Shaping a minibinder for the UPF0310 protein DCC85_03940

An arginine, long, flexible and positively charged, sat on a loop at our binding site, near a tryptophan. The target was the UPF0310 protein DCC85_03940 from Bacillales, possibly a single domain of it, and the binder was a helical miniprotein of 70 residues. Nothing here was measured: every structure and every effect on binding was a prediction.

Target sequence: MIPSEKIQQTRYWIGVVSASHVKRGVQGGFAQLCHGKAAPLRRMKPGDWLIYYSPRTDLLKGEPLQAFTAIGQVEDDRVYEYPMSESFVPFRRNIRYLPCREVKIAVLLDELNLTRGKRSWGYAFRYGQVEIEEEDFLTIARSMLGDTVIPVK

Starting binder: LYEELAEIIVNADKKEFKSIKKFLKKMEKQELKKIENSDDDSDEKDKKINRVYDDFFSLTPLLYYRHFYQ

Backbone model:
Amino acid sequence: MIPSEKIQQTRYWIGVVSASHVKRGVQGGFAQLCHGKAAPLRRMKPGDWLIYYSPRTDLLKGEPLQAFTAIGQVEDDRVYEYPMSESFVPFRRNIRYLPCREVKIAVLLDELNLTRGKRSWGYAFRYGQVEIEEEDFLTIARSMLGDTVIPVK
Amino acid sequence: LYEELAEIIVNADKKEFKSIKKFLKKMEKQELKKIENSDDDSDEKDKKINRVYDDFFSLTPLLYYRHFYQ
């Protein structure tokens, strides 16, 4: 029996979250996307990669940032509710984060298929989650991780 | 402008969320139009346009997180 190499395919995602909320997620080992919706989390599978793009440092008293701020791998299948208050019960998913450096998107705009040649490249982030090509993932990841080998193939 | 809109959202009643979302879309379009009609060169317009997208995206989550800022 010859197994098909194309049955299982790793996908690569950008999530759009302020840097202060990214820091909480990294510290807690979780992702919370699109203000707590379940669907963005359910689109990802264990082994998929997630990179955070942070437009701002914080939502209320922050500043513009426009940087990639975290990178990690989806750890398991669980999409679970996490009560933050009586009126706000977002969904979360477990992520294994890697130590990384913050990278301004400006230094990659001409290198990413997602952004190069586009005047309004920020429009791609309007829904808070976007799937990206492996080539773009590798470009961002190398910038954030340096020479660390990424086992994506 | 960002700070003024963020304060409105943080102090909003939950029943106002739908109208605030509509208002934010209107304000975003107005800001983009102002940039396109300005005397700035193309590179400066591009920076401002993408800042508008980032800012208005960031305002929407405040509707859901505002109780942590009050």

That arginine was the target's Arg119, which formed salt bridges with the binder's Glu36 and Asp46. The binder's third helix ran across the site, past the target's Arg56, Leu59 and Leu60 to its Met84 and Phe88, while the first helix also reached the leucines. Each mutant was compared with the parent, meaning the best design up to that point, and every edited residue belonged to the binder.

1. We began in the third helix with Asp55 to Gln and Phe68 to Asp. Asp55 had formed a salt bridge with the target's Arg56, and Phe68 had rested on its Met84. When the pair was modeled, the complex was greatly destabilized, and we kept the parent. No reliable pose emerged. Losing a charge pair or putting a carboxylate beside a greasy methionine could each have been responsible.

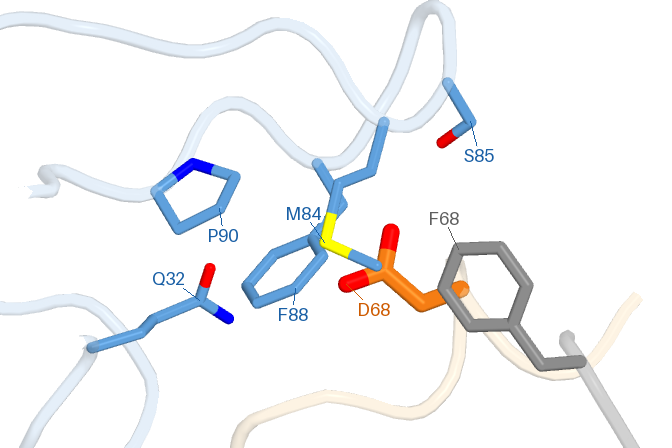
Phe68 to Asp, overlaid on the parent's pose near the target's Met84 and Phe88, with the old side chain gray, the new one orange and target residues blue. Only one of the repeated predictions is pictured each time, with dashes for its possible hydrogen bonds; the text follows the consensus of the predictions, so the two can differ.

2. Next came Phe68 to Asn alone, replacing the ring that lay on the target's Met84. In predicted binding, the advantage went heavily to the parent. Asn68 made a backbone hydrogen bond to the target's Ser87 and touched its Phe88, but the binder's Val10 and Leu62 came off the target's leucines. In this background, the edit seemed to disturb packing well beyond its own position.

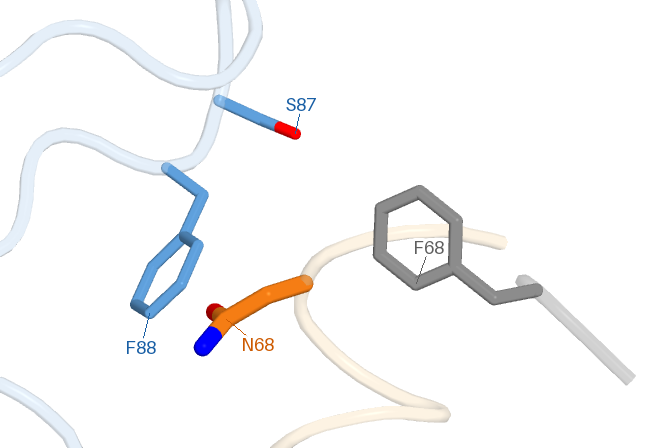
Phe68 to Asn beside the target's Ser87 and Phe88, with the parent overlaid on the new pose.

3. This mutant combined Tyr2 to Asn with Asp54 to Pro. Tyr2, in the first helix, had lain against the target's Arg56 and Leu59 and hydrogen-bonded to the Leu59 backbone. Asp54, in the third, had hydrogen-bonded to the target's Tyr53 and Gln66. With both applied, binding was expected to go down sharply, so the parent stayed. The mutant found no dependable placement, perhaps because proline strained the helix, perhaps because asparagine could not replace the ring.

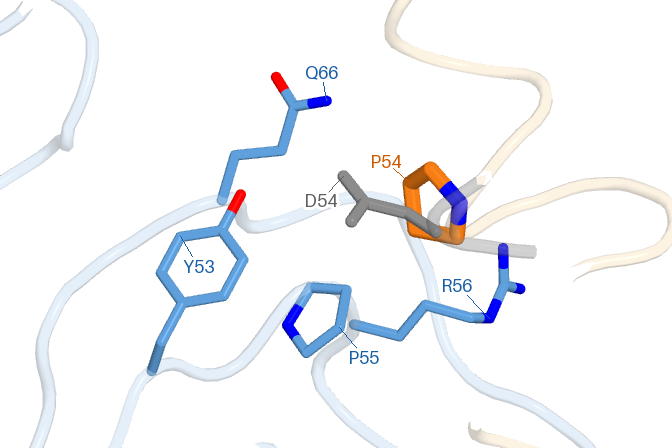
Asp54 to Pro among the target's Tyr53, Pro55, Arg56 and Gln66.

4. Asp46 to Glu lengthened a third-helix side chain that was salt-bridged to the target's Arg119. With it introduced, predicted affinity fell, and we set it aside. Glu46 still touched Arg119 and hydrogen-bonded to the target's Trp121, but the salt bridge was gone. The extra carbon probably carried the charge beyond its best position.

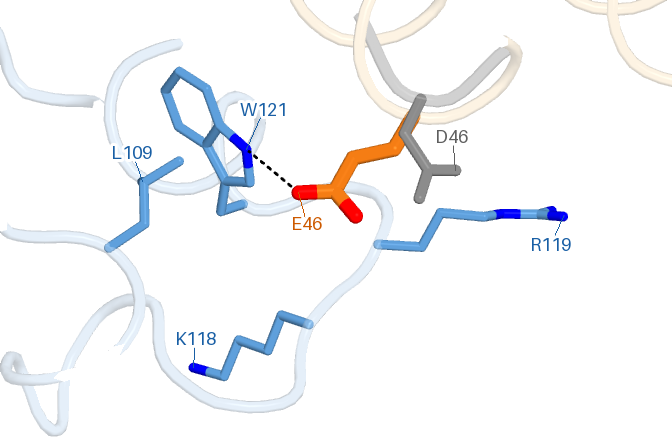
Asp46 to Glu near the target's Arg119 and Trp121.

5. We then paired Asn50 to Leu with Thr60 to Leu, both in the third helix. Asn50 had hydrogen-bonded to the target's backbone at Arg119, Trp121 and Gly122, while Thr60 only grazed its His35. The pair was judged likely to be very detrimental to binding and was dropped. No trustworthy pose remained. Leucine's side chain cannot make hydrogen bonds, which made position 50 the natural, though unproven, suspect.

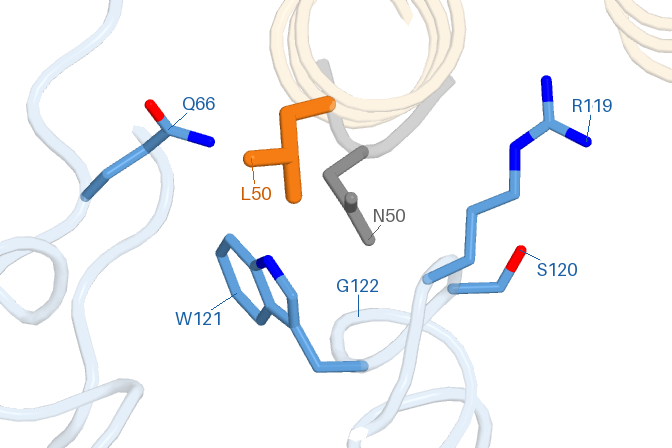
Asn50 to Leu, overlaid on the parent's pose by the target's Arg119, Ser120, Trp121 and Gly122.

6. Pro61 to Ala altered a third-helix residue resting on the target's Leu59. When it was modeled, the complex was stabilized, and this mutant became the parent. Ala61 kept the Leu59 contact, while the target's Phe88 traded the binder's Tyr64 and His67 for Tyr69. Alanine restores the backbone hydrogen-bond donor that proline lacks, so a more regular helix was a plausible explanation.

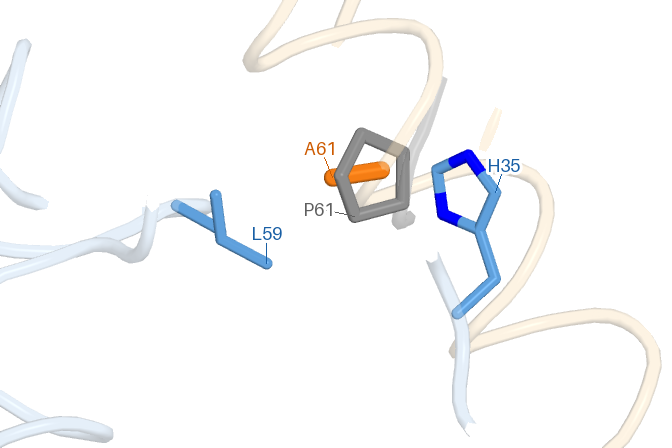
Pro61 to Ala beside the target's His35 and Leu59.

7. Arg51 to Ala trimmed a long third-helix side chain lying on the target's Pro64. Predicted binding came out a tie, and the parent stood. Ala51 merely brushed the target's Gln66, suggesting that the Pro64 contact had contributed little.

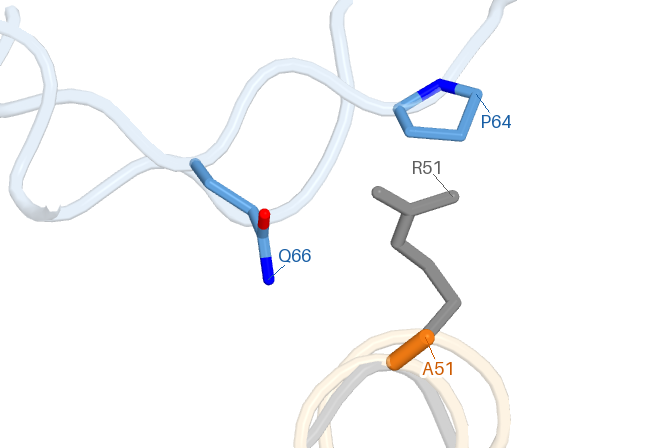
Arg51 to Ala near the target's Pro64 and Gln66.

8. Here we had Tyr2 to Phe and Lys47 to Glu. Tyr2 had touched the target's Arg56 and Leu59, whereas Lys47, in the third helix, had no lasting partner. With these applied, binding was predicted to go down, so neither was kept. Phe2 stayed on Arg56 but lost both the hydrogen bond and the packing with Leu59, and Glu47 engaged nothing. The missing hydroxyl seemed the likelier cause, although the charge reversal could have contributed.

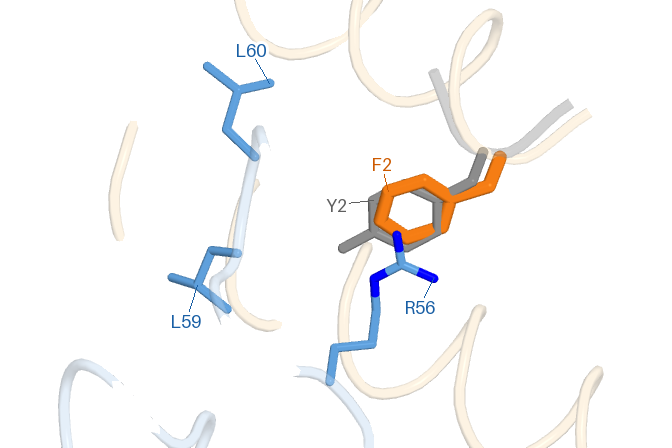
Tyr2 to Phe by the target's Arg56, Leu59 and Leu60.

9. Asp54 to Gly came together with Phe68 to Asn. Asp54 had hydrogen-bonded to the target's Tyr53 and Gln66, and in this parent Phe68 sat on the target's Phe88, with a backbone hydrogen bond to Ser87. With both introduced, computed affinity rose, giving us a new parent. Asn68 preserved those contacts, and Gly54 scarcely reached the target's Pro55. The binder's Asn50 gained a backbone hydrogen bond to Gln66, and its Tyr69 reached the target's Met84. Glycine may have let the helix settle closer. Asn68 alone had fared badly, but that was before Ala61, so neither edit could claim the credit.

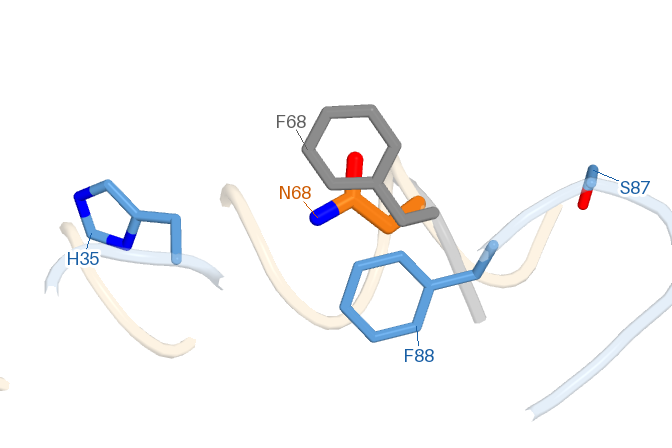
Phe68 to Asn near the target's His35, Ser87 and Phe88.

10. Tyr2 to Asp, on its own, exchanged the ring on the target's Arg56 and Leu59 for a short acid. It was predicted to be detrimental to binding, and the parent remained. Asp2 held no stable contact, even with Arg56 nearby, and the binder's Leu62 slipped off Leu59. Opposite charge was apparently no substitute for the tyrosine's reach and packing.

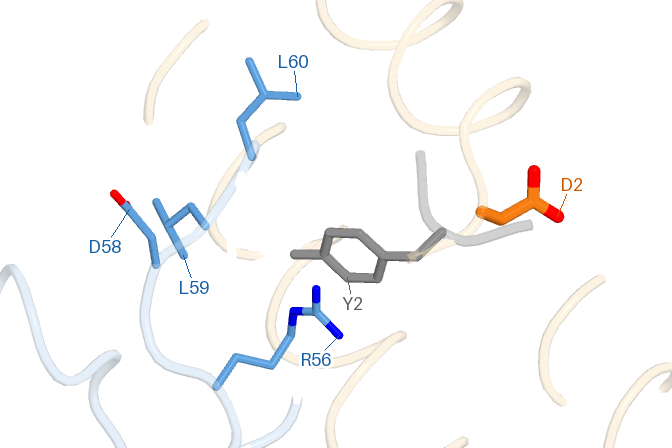
Tyr2 to Asp near the target's Arg56, Asp58 and Leu59.

11. Glu44 to Ile and Arg66 to Trp changed two third-helix residues without persistent target contacts. When they were modeled, the complex was essentially unaffected, and we did not adopt them. Ile44 found no partner and Trp66 only skimmed the target's Leu60, so the added hydrophobic surface probably had little to bury against.

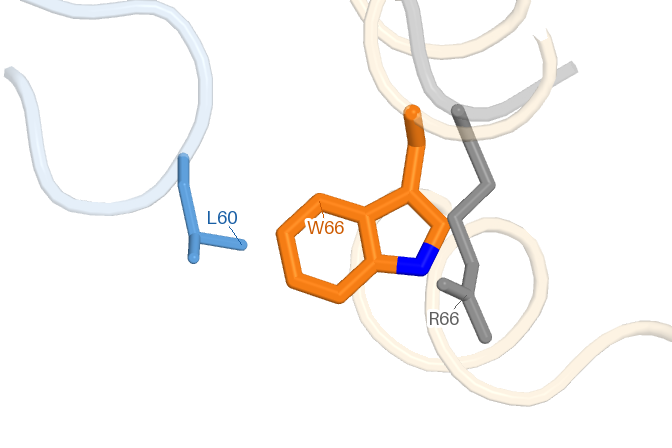
Arg66 to Trp beside the target's Leu60.

12. Ile49 to Thr, in the third helix, replaced a residue in light contact with the target's Arg119 and Ser120. The predicted contest was a draw, leaving the parent in place. Thr49 grazed Ser120. Meanwhile Arg119 lost its salt bridge with the binder's Glu36 but gained a hydrogen bond from its Ser42, changes that may have offset each other.

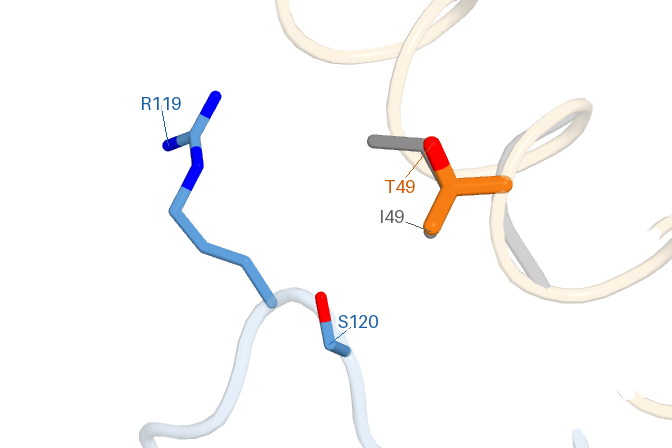
Ile49 to Thr by the target's Arg119 and Ser120.

13. Val10 to Arg placed a charge where the first helix met the target's Leu60. With it applied, binding was expected to stay flat, and we retained valine. Arg10 still leaned on Leu60, presumably through the hydrocarbon part of its side chain.

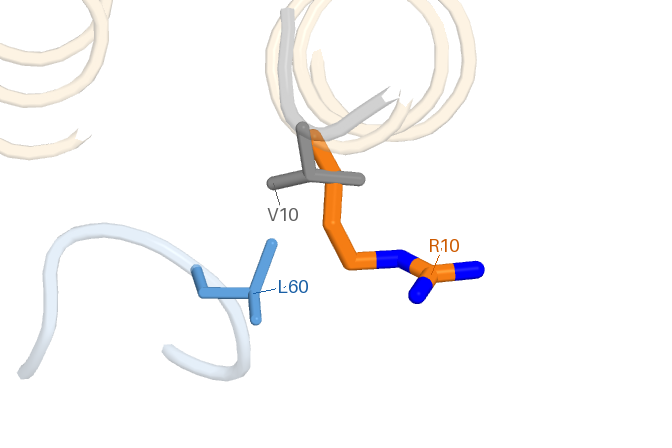
Val10 to Arg next to the target's Leu60.

14. Tyr2 to Ala and Leu62 to Ala shortened two residues that met the target's Leu59 from the first and third helices. With both introduced, predicted affinity fell, and the parent was kept. Ala2 lost its hold on the target, while Ala62 touched both Leu59 and Leu60. That pointed toward the missing tyrosine, without clearing the other edit.

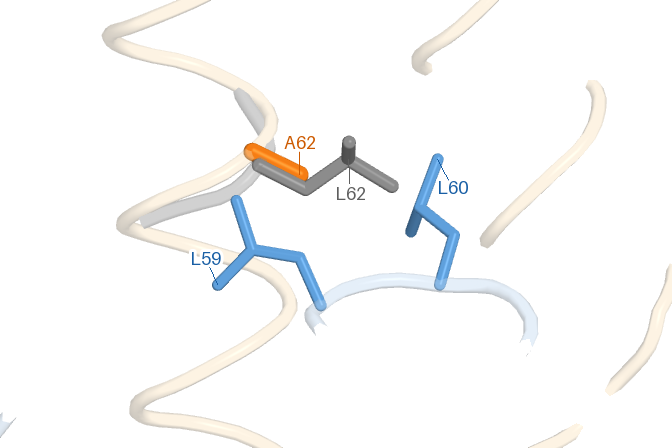
Leu62 to Ala against the target's Leu59 and Leu60.

15. Gly54 to Met was joined by Leu62 to Met. Gly54 had hardly touched the target's Pro55, and Leu62 had rested on its Leu59. The combination was predicted to be strongly detrimental to binding and went no further. Met54 contacted the target's Pro55, Arg56, Pro64 and Gln66, and Met62 moved to Leu60, but the binder's Asn50 lost its bond to Gln66 and its Tyr2 lost packing on Leu59. Despite its new contacts, Met54 may have wedged the helix away.

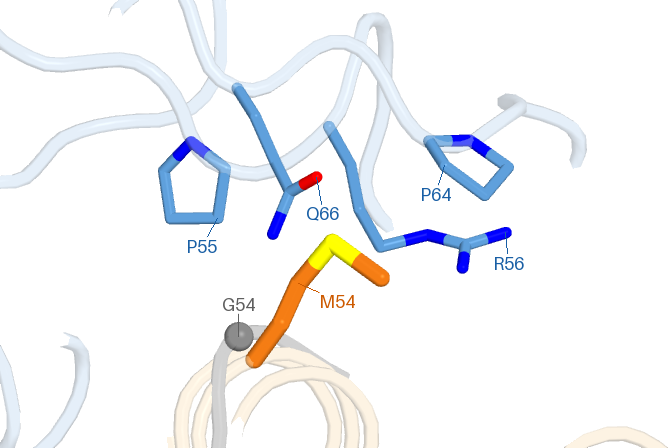
Gly54 to Met among the target's Pro55, Arg56, Pro64 and Gln66.

16. Ser58 to Tyr enlarged a third-helix residue tucked against the target's Arg56. When it was modeled, the complex was severely destabilized, so serine stayed. No convincing pose was found, most likely because the ring had no room beside that loop.

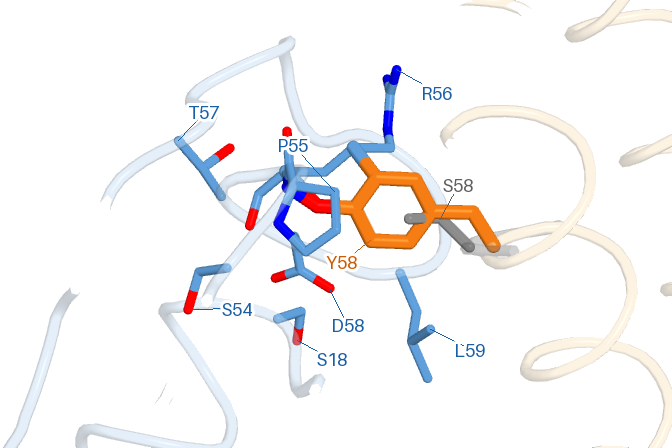
Ser58 to Tyr near the target's Pro55, Arg56, Asp58 and Leu59.

17. Tyr65 to Phe removed a hydroxyl from a third-helix residue that by now only brushed the target's His21. In predicted binding, mutant and parent tied, and the parent continued. Phe65 made the same faint contact, so the hydroxyl appeared dispensable.

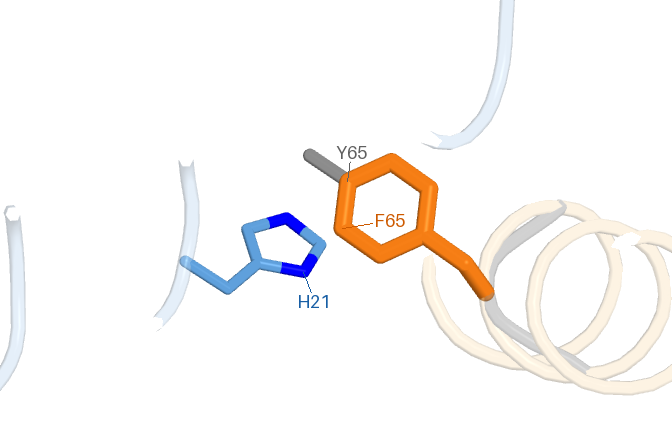
Tyr65 to Phe beside the target's His21.

18. Tyr2 to Phe was paired with Tyr64 to Ser. Tyr2 had engaged the target's Arg56 and Leu59, and Tyr64, in the third helix, its His35. With both applied, binding was predicted to go down steeply, and the parent held. Phe2 kept only Arg56. Ser64 still met His35, but the binder's Asn68 and Tyr69 lost their links to the target's Ser87 and Met84, respectively. The drop exceeded that of mutant 8, hinting that Tyr64 steadied the helix end, though the parents differed.

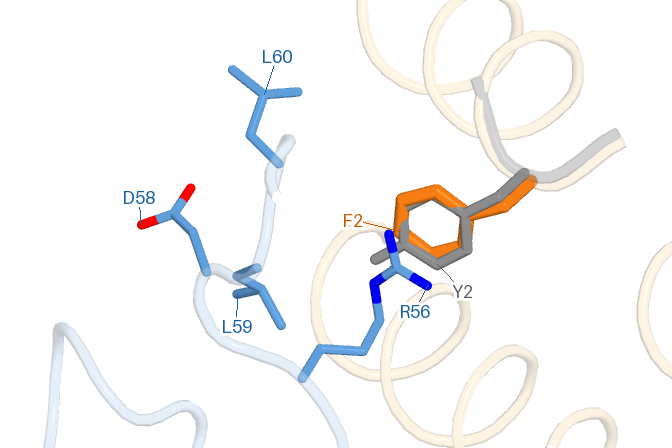
Tyr2 to Phe near the target's Arg56, Asp58, Leu59 and Leu60.

The best design overall was mutant 9, carrying Pro61 to Ala, Asp54 to Gly and Phe68 to Asn. It was predicted to bind far better than the starting design, with a confidently modeled interface.

Final binder: LYEELAEIIVNADKKEFKSIKKFLKKMEKQELKKIENSDDDSDEKDKKINRVYGDFFSLTALLYYRHNYQ

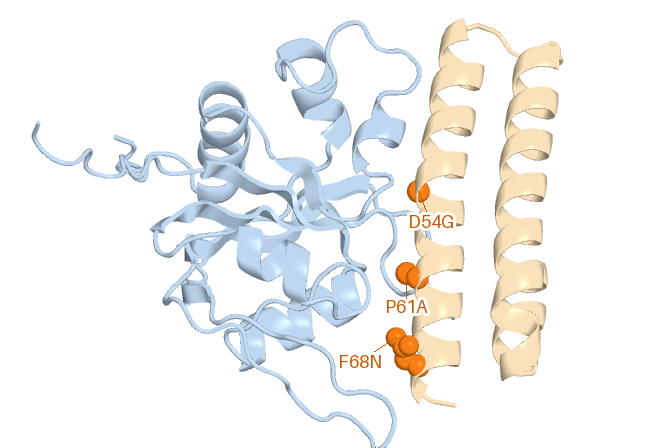
The final complex, with the target pale blue, the binder pale orange and side chains that differ from the start as orange spheres.

So what did this target want? At its Arg119 loop, the predictions favored a short acid at binder position 46 and an asparagine at 50 to hydrogen-bond with the backbone. Along its Pro55 to Leu60 loop, they favored small binder residues: serine at 58, alanine at 61 and, on evidence from paired edits, glycine at 54. They also favored tyrosine at binder position 2, offering both a ring and a hydroxyl to the target's Leu59.

The best model also kept the binder's Asp55 paired with the target's Arg56, Leu62 on Leu59 and Tyr64 on His35, though none was edited alone. The binder's Tyr53 and Phe57 packed near the target's Tyr123 and Arg126 and went untested. Asn68 was favored only alongside Gly54 and Ala61, with the binder's Tyr69 covering the target's Met84 and Phe88.

Binder positions 10, 44, 49, 51, 65 and 66 tolerated the edits tried. The predictions argued against proline within the binding helix, bulk at 54 or 58, a longer acid at 46 and giving up the tyrosine at 2.